Q: The target is a thiol-disulfide isomerase from Bacteroidota: MKLLSIFFLSFFLSGNTWVLDINQAESVAKENHKYILINFSGSDWCGPCIRTHKEIFEKEAFENYADKNLVLVRADFPRLKKNQLPTEQLKKNNELAVKYNPEGDFPLTVLTDEDGKVIKEWKGFPNCSSEDFVKQVTDAIR

The starting binder is a nanobody, numbered sequentially rather than by an antibody scheme: DVQLQESGGGLVQAGGSLRLSCAASGSVDSLNAIGWWRQAPGKEREFVARILGGNLKALADSVKGRFTISIDSAENTLALQMNRLKPEDTAVYYCFASSRGSYWGQGTQVTVSS

Folding the sequences together gives this model.
């Protein structure tokens, strides 16, 4: 695993690893029989996206559950010139958004099976605790 | 709140072209997304094209190569250039925008006759 690419493209160095490539995520999910959680975010302009990360994804309840049960995919769309992603990464994020986020909702969180089939979506801030979010994920998988 | 107003719909023969416009009450450059969906009679609303974050374009596979989406920042409008129109392009075309919420225009009818 290339540690360098994870660190350059992730804002969650002390928490779970967020994968930046959906094909890699599907391969990992199939090999380990995990579900995939995709988050579409605007890291430098979207207040509700920042709130979702702080109040749900960075909490211990979600981190512990995700470590064992999910492959996490981040699709970020920064606006500031200093935060621009590599062209190829932005193209991957855009193509992923065509498939899963055609309306351009921010944030959008999508739960899929290991083949990328949509199970559940959360449009905007999920409006619940991290514990309640984990419960919604577990209920949707059953 | 973002208010959206479509224009440019109409009747056209197959193979023809139309240009749709969408005027927005706020700056189009500041929206999360702005784009077009369409709904044919008896069908669900379907994605056509959008611009994300002011410059990232995407089009549905069914319209790639025929439709072009663009923003005119000076006129603060979104445009959809539709070329080589087919009867299956017949639908009500809705402008949409995403910012703090989702906002939709009233729709403009496009009818393509054979």
């Amino acid at each position: 695993m290339k540690l360098l690419s994870i660190f350059f493209l992730s804002f969650f160095l002390s928490g779970n690893t967020w994968v930046l490539d959906i094909n890699q995520a599907e391969s990992v999910a199939k090999e380990n029989h995990k579900y995939i959680l995709i988050n579409f975010s605007g890291s430098d302009w979207c207040g509700p996206c920042i709130r979702t990360h702080k109040e749900i994804f960075e909490k211990e309840a979600f981190e512990n559950y995700a470590d064992k049960n999910l492959v996490l995919v981040r699709a970020d769309f920064p606006r500031l010139k200093k935060n621009q992603l590599p062209t190829e990464q932005l193209k991957k994020n855009n193509e992923l958004a065509v498939k899963y986020n055609p309306e351009g909702d921010f944030p959008l969180t999508v739960l899929t099976d290991e083949d990328g089939k949509v199970i559940k979506e959360w449009k905007g801030f999920p409006n619940c605790s991290s514990e309640d979010f984990v419960k919604q994920v577990t209920d949707a998988i059953r | 709140d973002v208010q959206l107003q479509e224009s440019g719909g109409g009747l056209v023969q197959a193979g023809g072209s139309l240009r749709l416009s969408c005027a927005a009450s706020g700056s189009v450059d500041s929206l999360n997304a702005i784009g077009w969906w369409r709904q044919a009679p008896g069908k669900e609303r379907e994605f056509v094209a959008r611009i994300l974050g002011g410059n990232l374009k995407a089009l549905a596979d069914s319209v790639k190569g025929r439709f072009t989406i663009s923003i005119d920042s000076a006129e603060n409008t979104l445009a959809l250039q539709m070329n080589r129109l087919k009867p299956e392009d017949t639908a009500v075309y809705y402008c949409f925008a995403s910012s703090r919420g989702s906002y939709w225009g009233q729709g403009t009818q496009v009818t393509v006759s054979s």

A: Every structure and every change in binding described here is a computed prediction, not a measurement.

Q: What does F96K do in the first trial?

A: It is predicted to weaken binding, so the starting design remains the current lead. Phe96, in the binder's CDR3, rests against the target's Glu103. Lysine might seem a natural partner for glutamate, but the variant cannot be placed reliably on the target. The ring's broad surface may matter more here than an opposite charge.

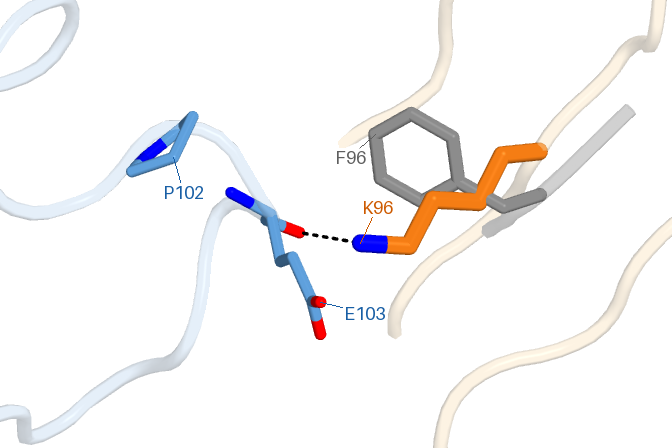
F96K is shown near target Pro102 and Glu103, with the old side chain gray, the new one orange and the target's residues blue. Only one of the repeated predictions is pictured each time, with dashes for its possible hydrogen bonds; a bond that most other predictions lack is treated as absent in the text.

Q: How about R50S, in CDR2?

A: This variant is predicted to bind more weakly and is set aside. The binder's Arg50 hydrogen-bonds to target Asn94. Serine is probably too short to span that gap, though the modelled complex is too uncertain to show it.

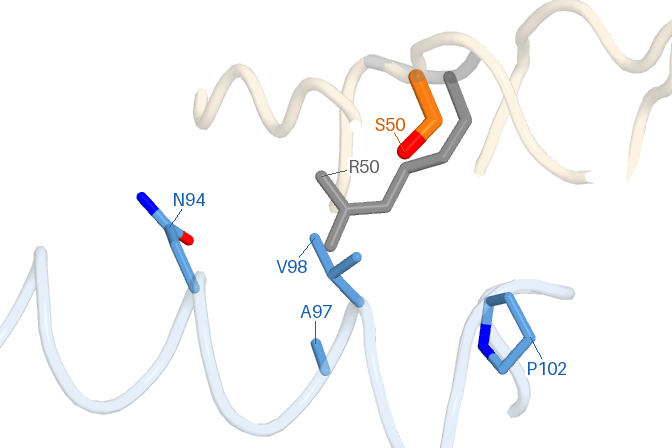
R50S is shown with target Asn94, Ala97, Val98 and Pro102.

Q: What happens with G53W, in the same loop?

A: Predicted binding is about the same, so glycine stays. Gly53 only grazes target Arg79, whereas tryptophan lies against it. There seems to be room for a large side chain, but this added contact brings no evident benefit.

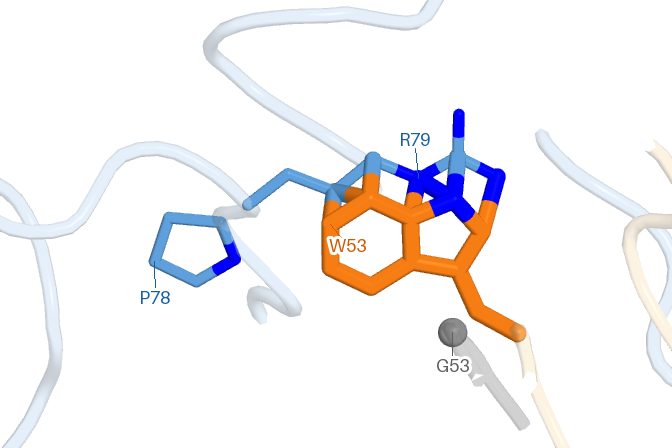
G53W appears beside target Pro78 and Arg79.

Q: And L31W/L56F together?

A: The pair is predicted to weaken binding, and neither substitution is kept. In the current lead, Leu31 of CDR1 hydrogen-bonds through its backbone to target Arg79, while Leu56 of CDR2 nestles against target Phe77, Leu90 and Asn94. The variant has no dependable bound arrangement. Larger rings may crowd the interface, but their effects cannot be separated.

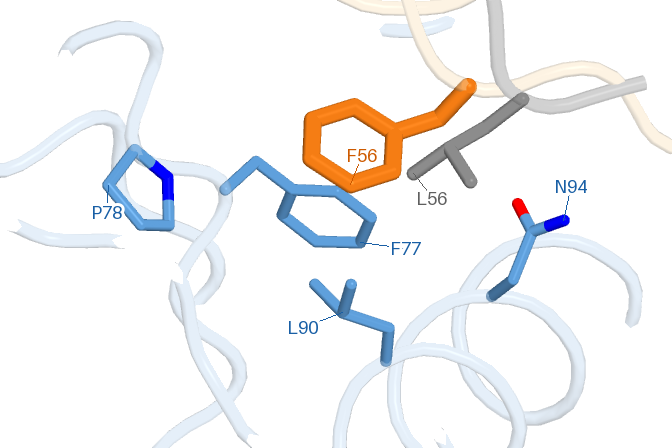
L56F is drawn with target Phe77, Pro78, Leu90 and Asn94.

Q: What comes of R50I?

A: It is predicted to bind far more weakly, so Arg50 stays. Isoleucine's side chain cannot replace the hydrogen bond to target Asn94, and how this variant would sit is unclear. Taken with the serine result, this suggests that the site favors arginine's long reach and polar tip.

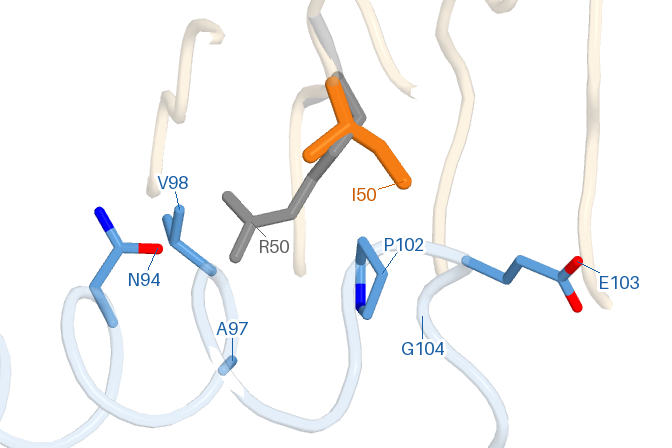
R50I is laid onto the earlier design's pose, near target Asn94, Ala97, Val98 and Pro102.

Q: What does S99G do in CDR3?

A: It is predicted to strengthen binding greatly, and this variant becomes the current lead. Neither serine nor glycine keeps a consistent contact with the target, so the contacts do not explain the gain. One possibility is that glycine's backbone freedom lets the loop take a more suitable shape.

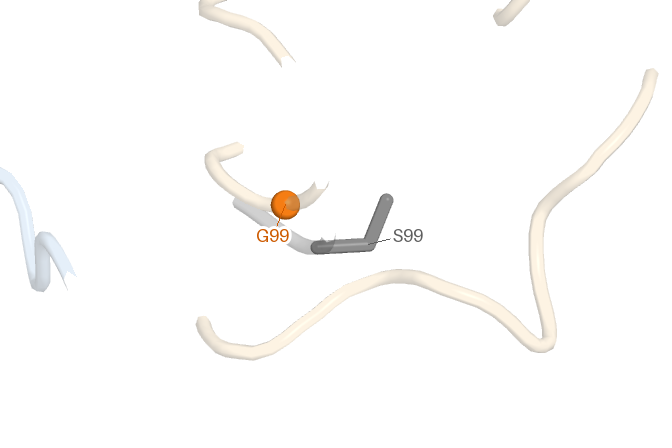
S99G is shown with no target residue close enough to be drawn.

Q: With Gly99 in place, how does N32W fare?

A: Binding is predicted to weaken sharply, and the substitution is dropped. Asn32, in CDR1, sits against target Trp45 and Phe106. Tryptophan keeps those contacts and adds a hydrogen bond to the backbone of target Gly104, so the contacts alone do not account for the loss. Its bulk may strain the surrounding fit.

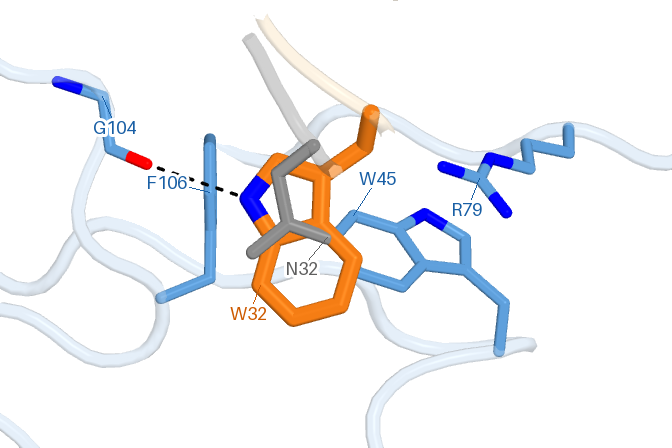
N32W appears among target Trp45, Arg79, Gly104 and Phe106.

Q: What about F96N?

A: The variant is predicted to bind much more weakly than the current lead, which keeps Phe96. Once a small amide replaces the ring lying against target Glu103, no trustworthy placement emerges. As with lysine, lost packing is a plausible cause.

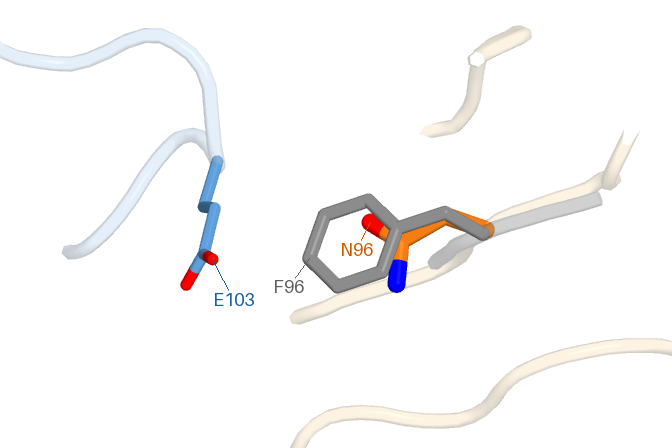
F96N is shown beside target Glu103.

Q: And S102Y, further along CDR3?

A: This design is predicted to bind far more tightly and becomes the current lead, carrying S99G/S102Y. Ser102 hydrogen-bonds to target Asp105 in the starting design, but after S99G it only brushes Glu103 and Asp105. Tyrosine lies against both and hydrogen-bonds to target Asp105 and Lys123. Its ring probably supplies surface while carrying the hydroxyl out to charged groups that serine reaches poorly.

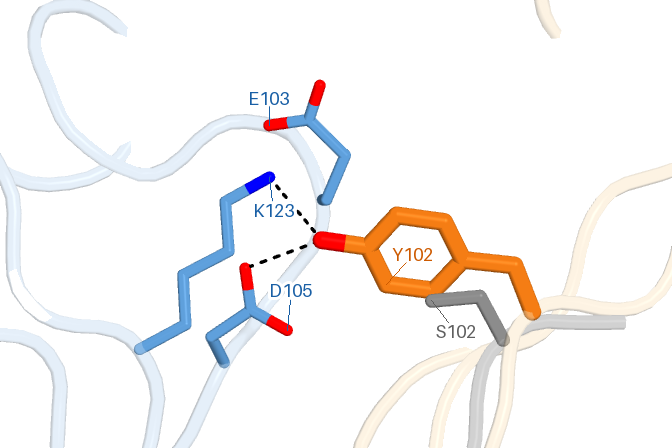
S102Y is drawn with target Glu103, Asp105 and Lys123.

Q: What is the effect of F96L/Y102F?

A: Together they are predicted to weaken binding greatly, so both are discarded. Leucine removes the ring next to target Glu103, and phenylalanine lacks the hydroxyl that bonds to target Asp105 and Lys123. Either loss could matter, and with the bound geometry unresolved, neither can be singled out.

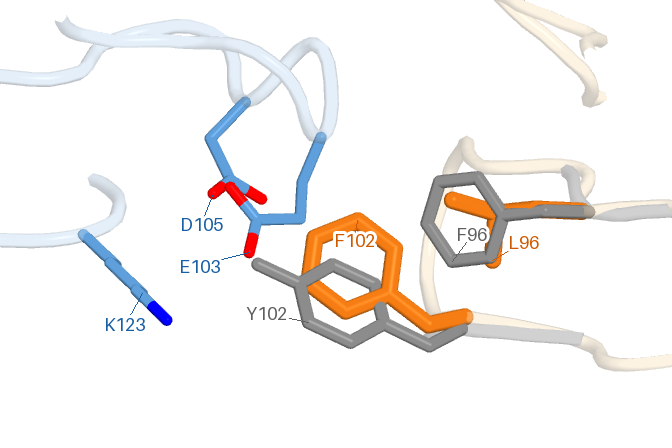
F96L/Y102F is laid onto the earlier design's pose, beside target Glu103, Asp105 and Lys123.

Q: How does G53H/F96S turn out?

A: It is predicted to bind far more weakly, leaving the current lead unchanged. His53 leans on target Arg79, which glycine hardly reaches, while Ser96 loses the contact with target Glu103 and finds no lasting replacement. The earlier single substitutions at position 96 make that the likelier cause, although this trial does not isolate it.

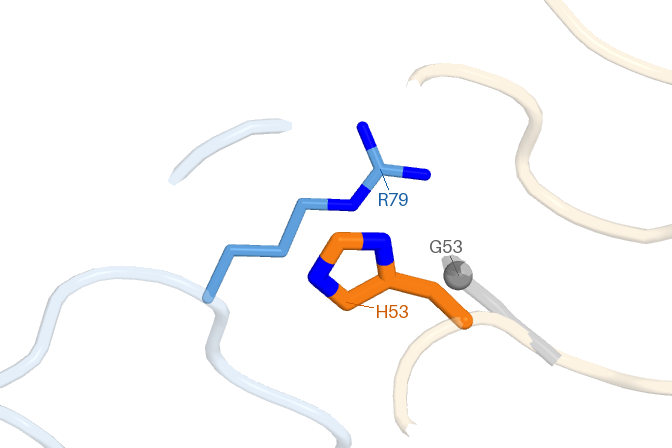
G53H is shown next to target Arg79.

Q: What about G53L/A58G, both in CDR2?

A: The pair is predicted to strengthen binding, and both join the current lead. Where Gly53 merely skims target Arg79, Leu53 settles against target Trp45, Phe77 and Phe106. Position 58 makes only glancing contact with target Asn94 and Val98, before and after. Covering an aromatic patch with a hydrophobic side chain is a reasonable explanation, but A58G may also contribute.

Other binder contacts shift too. Asn32 leaves target Trp45 and gains a hydrogen bond to the backbone of target Gly104, while Ser98 loses its own bond to that backbone. Leu56 no longer rests on target Asn94.

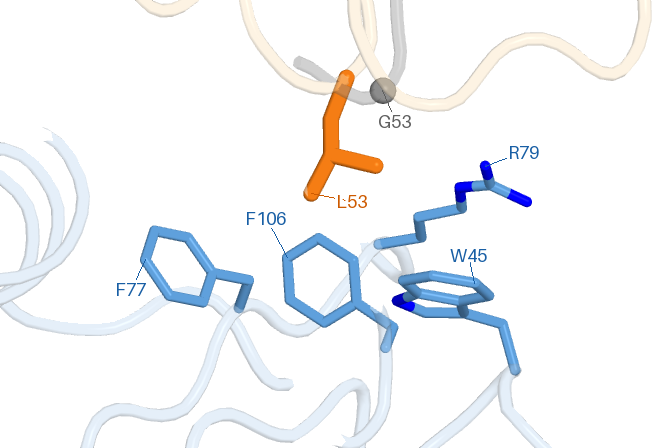
G53L appears with target Trp45, Phe77, Arg79 and Phe106.

Q: What does K57L do in that loop?

A: It leaves predicted binding essentially unchanged and is not carried forward. With lysine or leucine, the binder's backbone hydrogen-bonds to target Asn94, which may be why the side chain makes little difference.

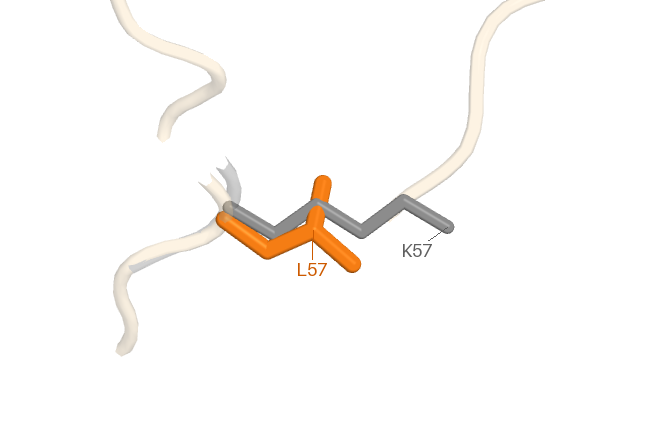
K57L is shown without target residues, none being near enough to draw.

Q: And S98K, in CDR3?

A: The variant is predicted to bind about as tightly as the current lead, so Ser98 stays. That serine now hydrogen-bonds to the backbone of target Glu103. Lysine only lightly touches target Glu103, Gly104 and Asp105, and the binder's Tyr102 loses its bond to target Lys123. Those bonds may be dispensable, or a positive charge near the acidic residues may offset their loss.

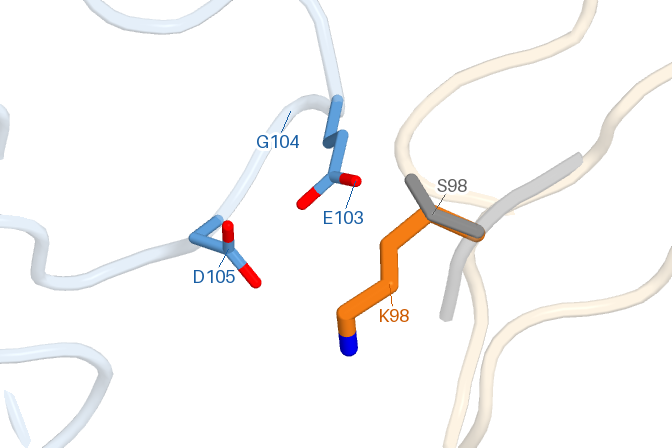
S98K is drawn beside target Glu103, Gly104 and Asp105.

Q: How does Y102K compare?

A: Predicted binding holds roughly level, and Tyr102 is retained. Lysine trades tyrosine's packing and hydrogen bonds for salt bridges to target Glu103 and Asp105, while coming close to the like charge of target Lys123. Attraction and repulsion together seem to be worth about as much as the tyrosine's contacts.

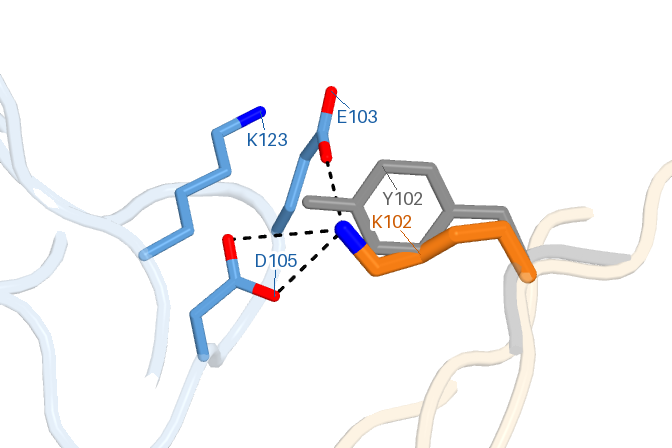
Y102K is shown with target Glu103, Asp105 and Lys123.

Q: Where does that leave the design?

A: The best design overall carries G53L/A58G/S99G/S102Y. It is predicted to bind far more tightly than the start, with a confidently modelled interface.

Its sequence is: DVQLQESGGGLVQAGGSLRLSCAASGSVDSLNAIGWWRQAPGKEREFVARILLGNLKGLADSVKGRFTISIDSAENTLALQMNRLKPEDTAVYYCFASGRGYYWGQGTQVTVSS

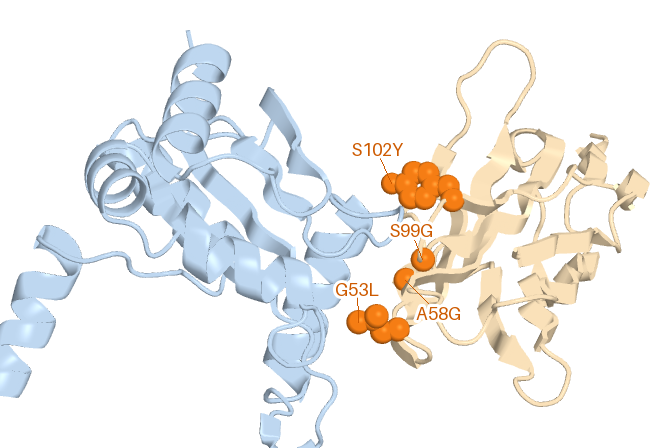
The whole final complex is shown with the target pale blue, the binder pale orange and the side chains that differ from the start as orange spheres.

Q: What does this target want from a binder?

A: The predictions favor hydrophobic cover for the target's Trp45, Phe77, Leu90 and Phe106, shared among binder leucines 52, 53 and 56. The framework's Trp37 and Phe47 lie over target Pro102, though neither is varied here. Target Asn94 takes hydrogen bonds from the binder's long, polar Arg50 and from the backbone at position 57, where leucine serves as well as lysine.

Along the target's acidic loop, from Glu103 to Asp105, the predictions favor the binder's Phe96 ring, a compact Asn32 and a long side chain with a polar end at 102, either tyrosine or lysine. They also favor glycine at 99, despite its lack of stable contact.

They argue against swapping Arg50 for a short or nonpolar residue, replacing Phe96 with a polar or charged one, and putting tryptophan at 32 or larger rings at 31 and 56 together. Extra contact alone is a poor guide, since tryptophan adds some at both 32 and 53 without improving predicted binding.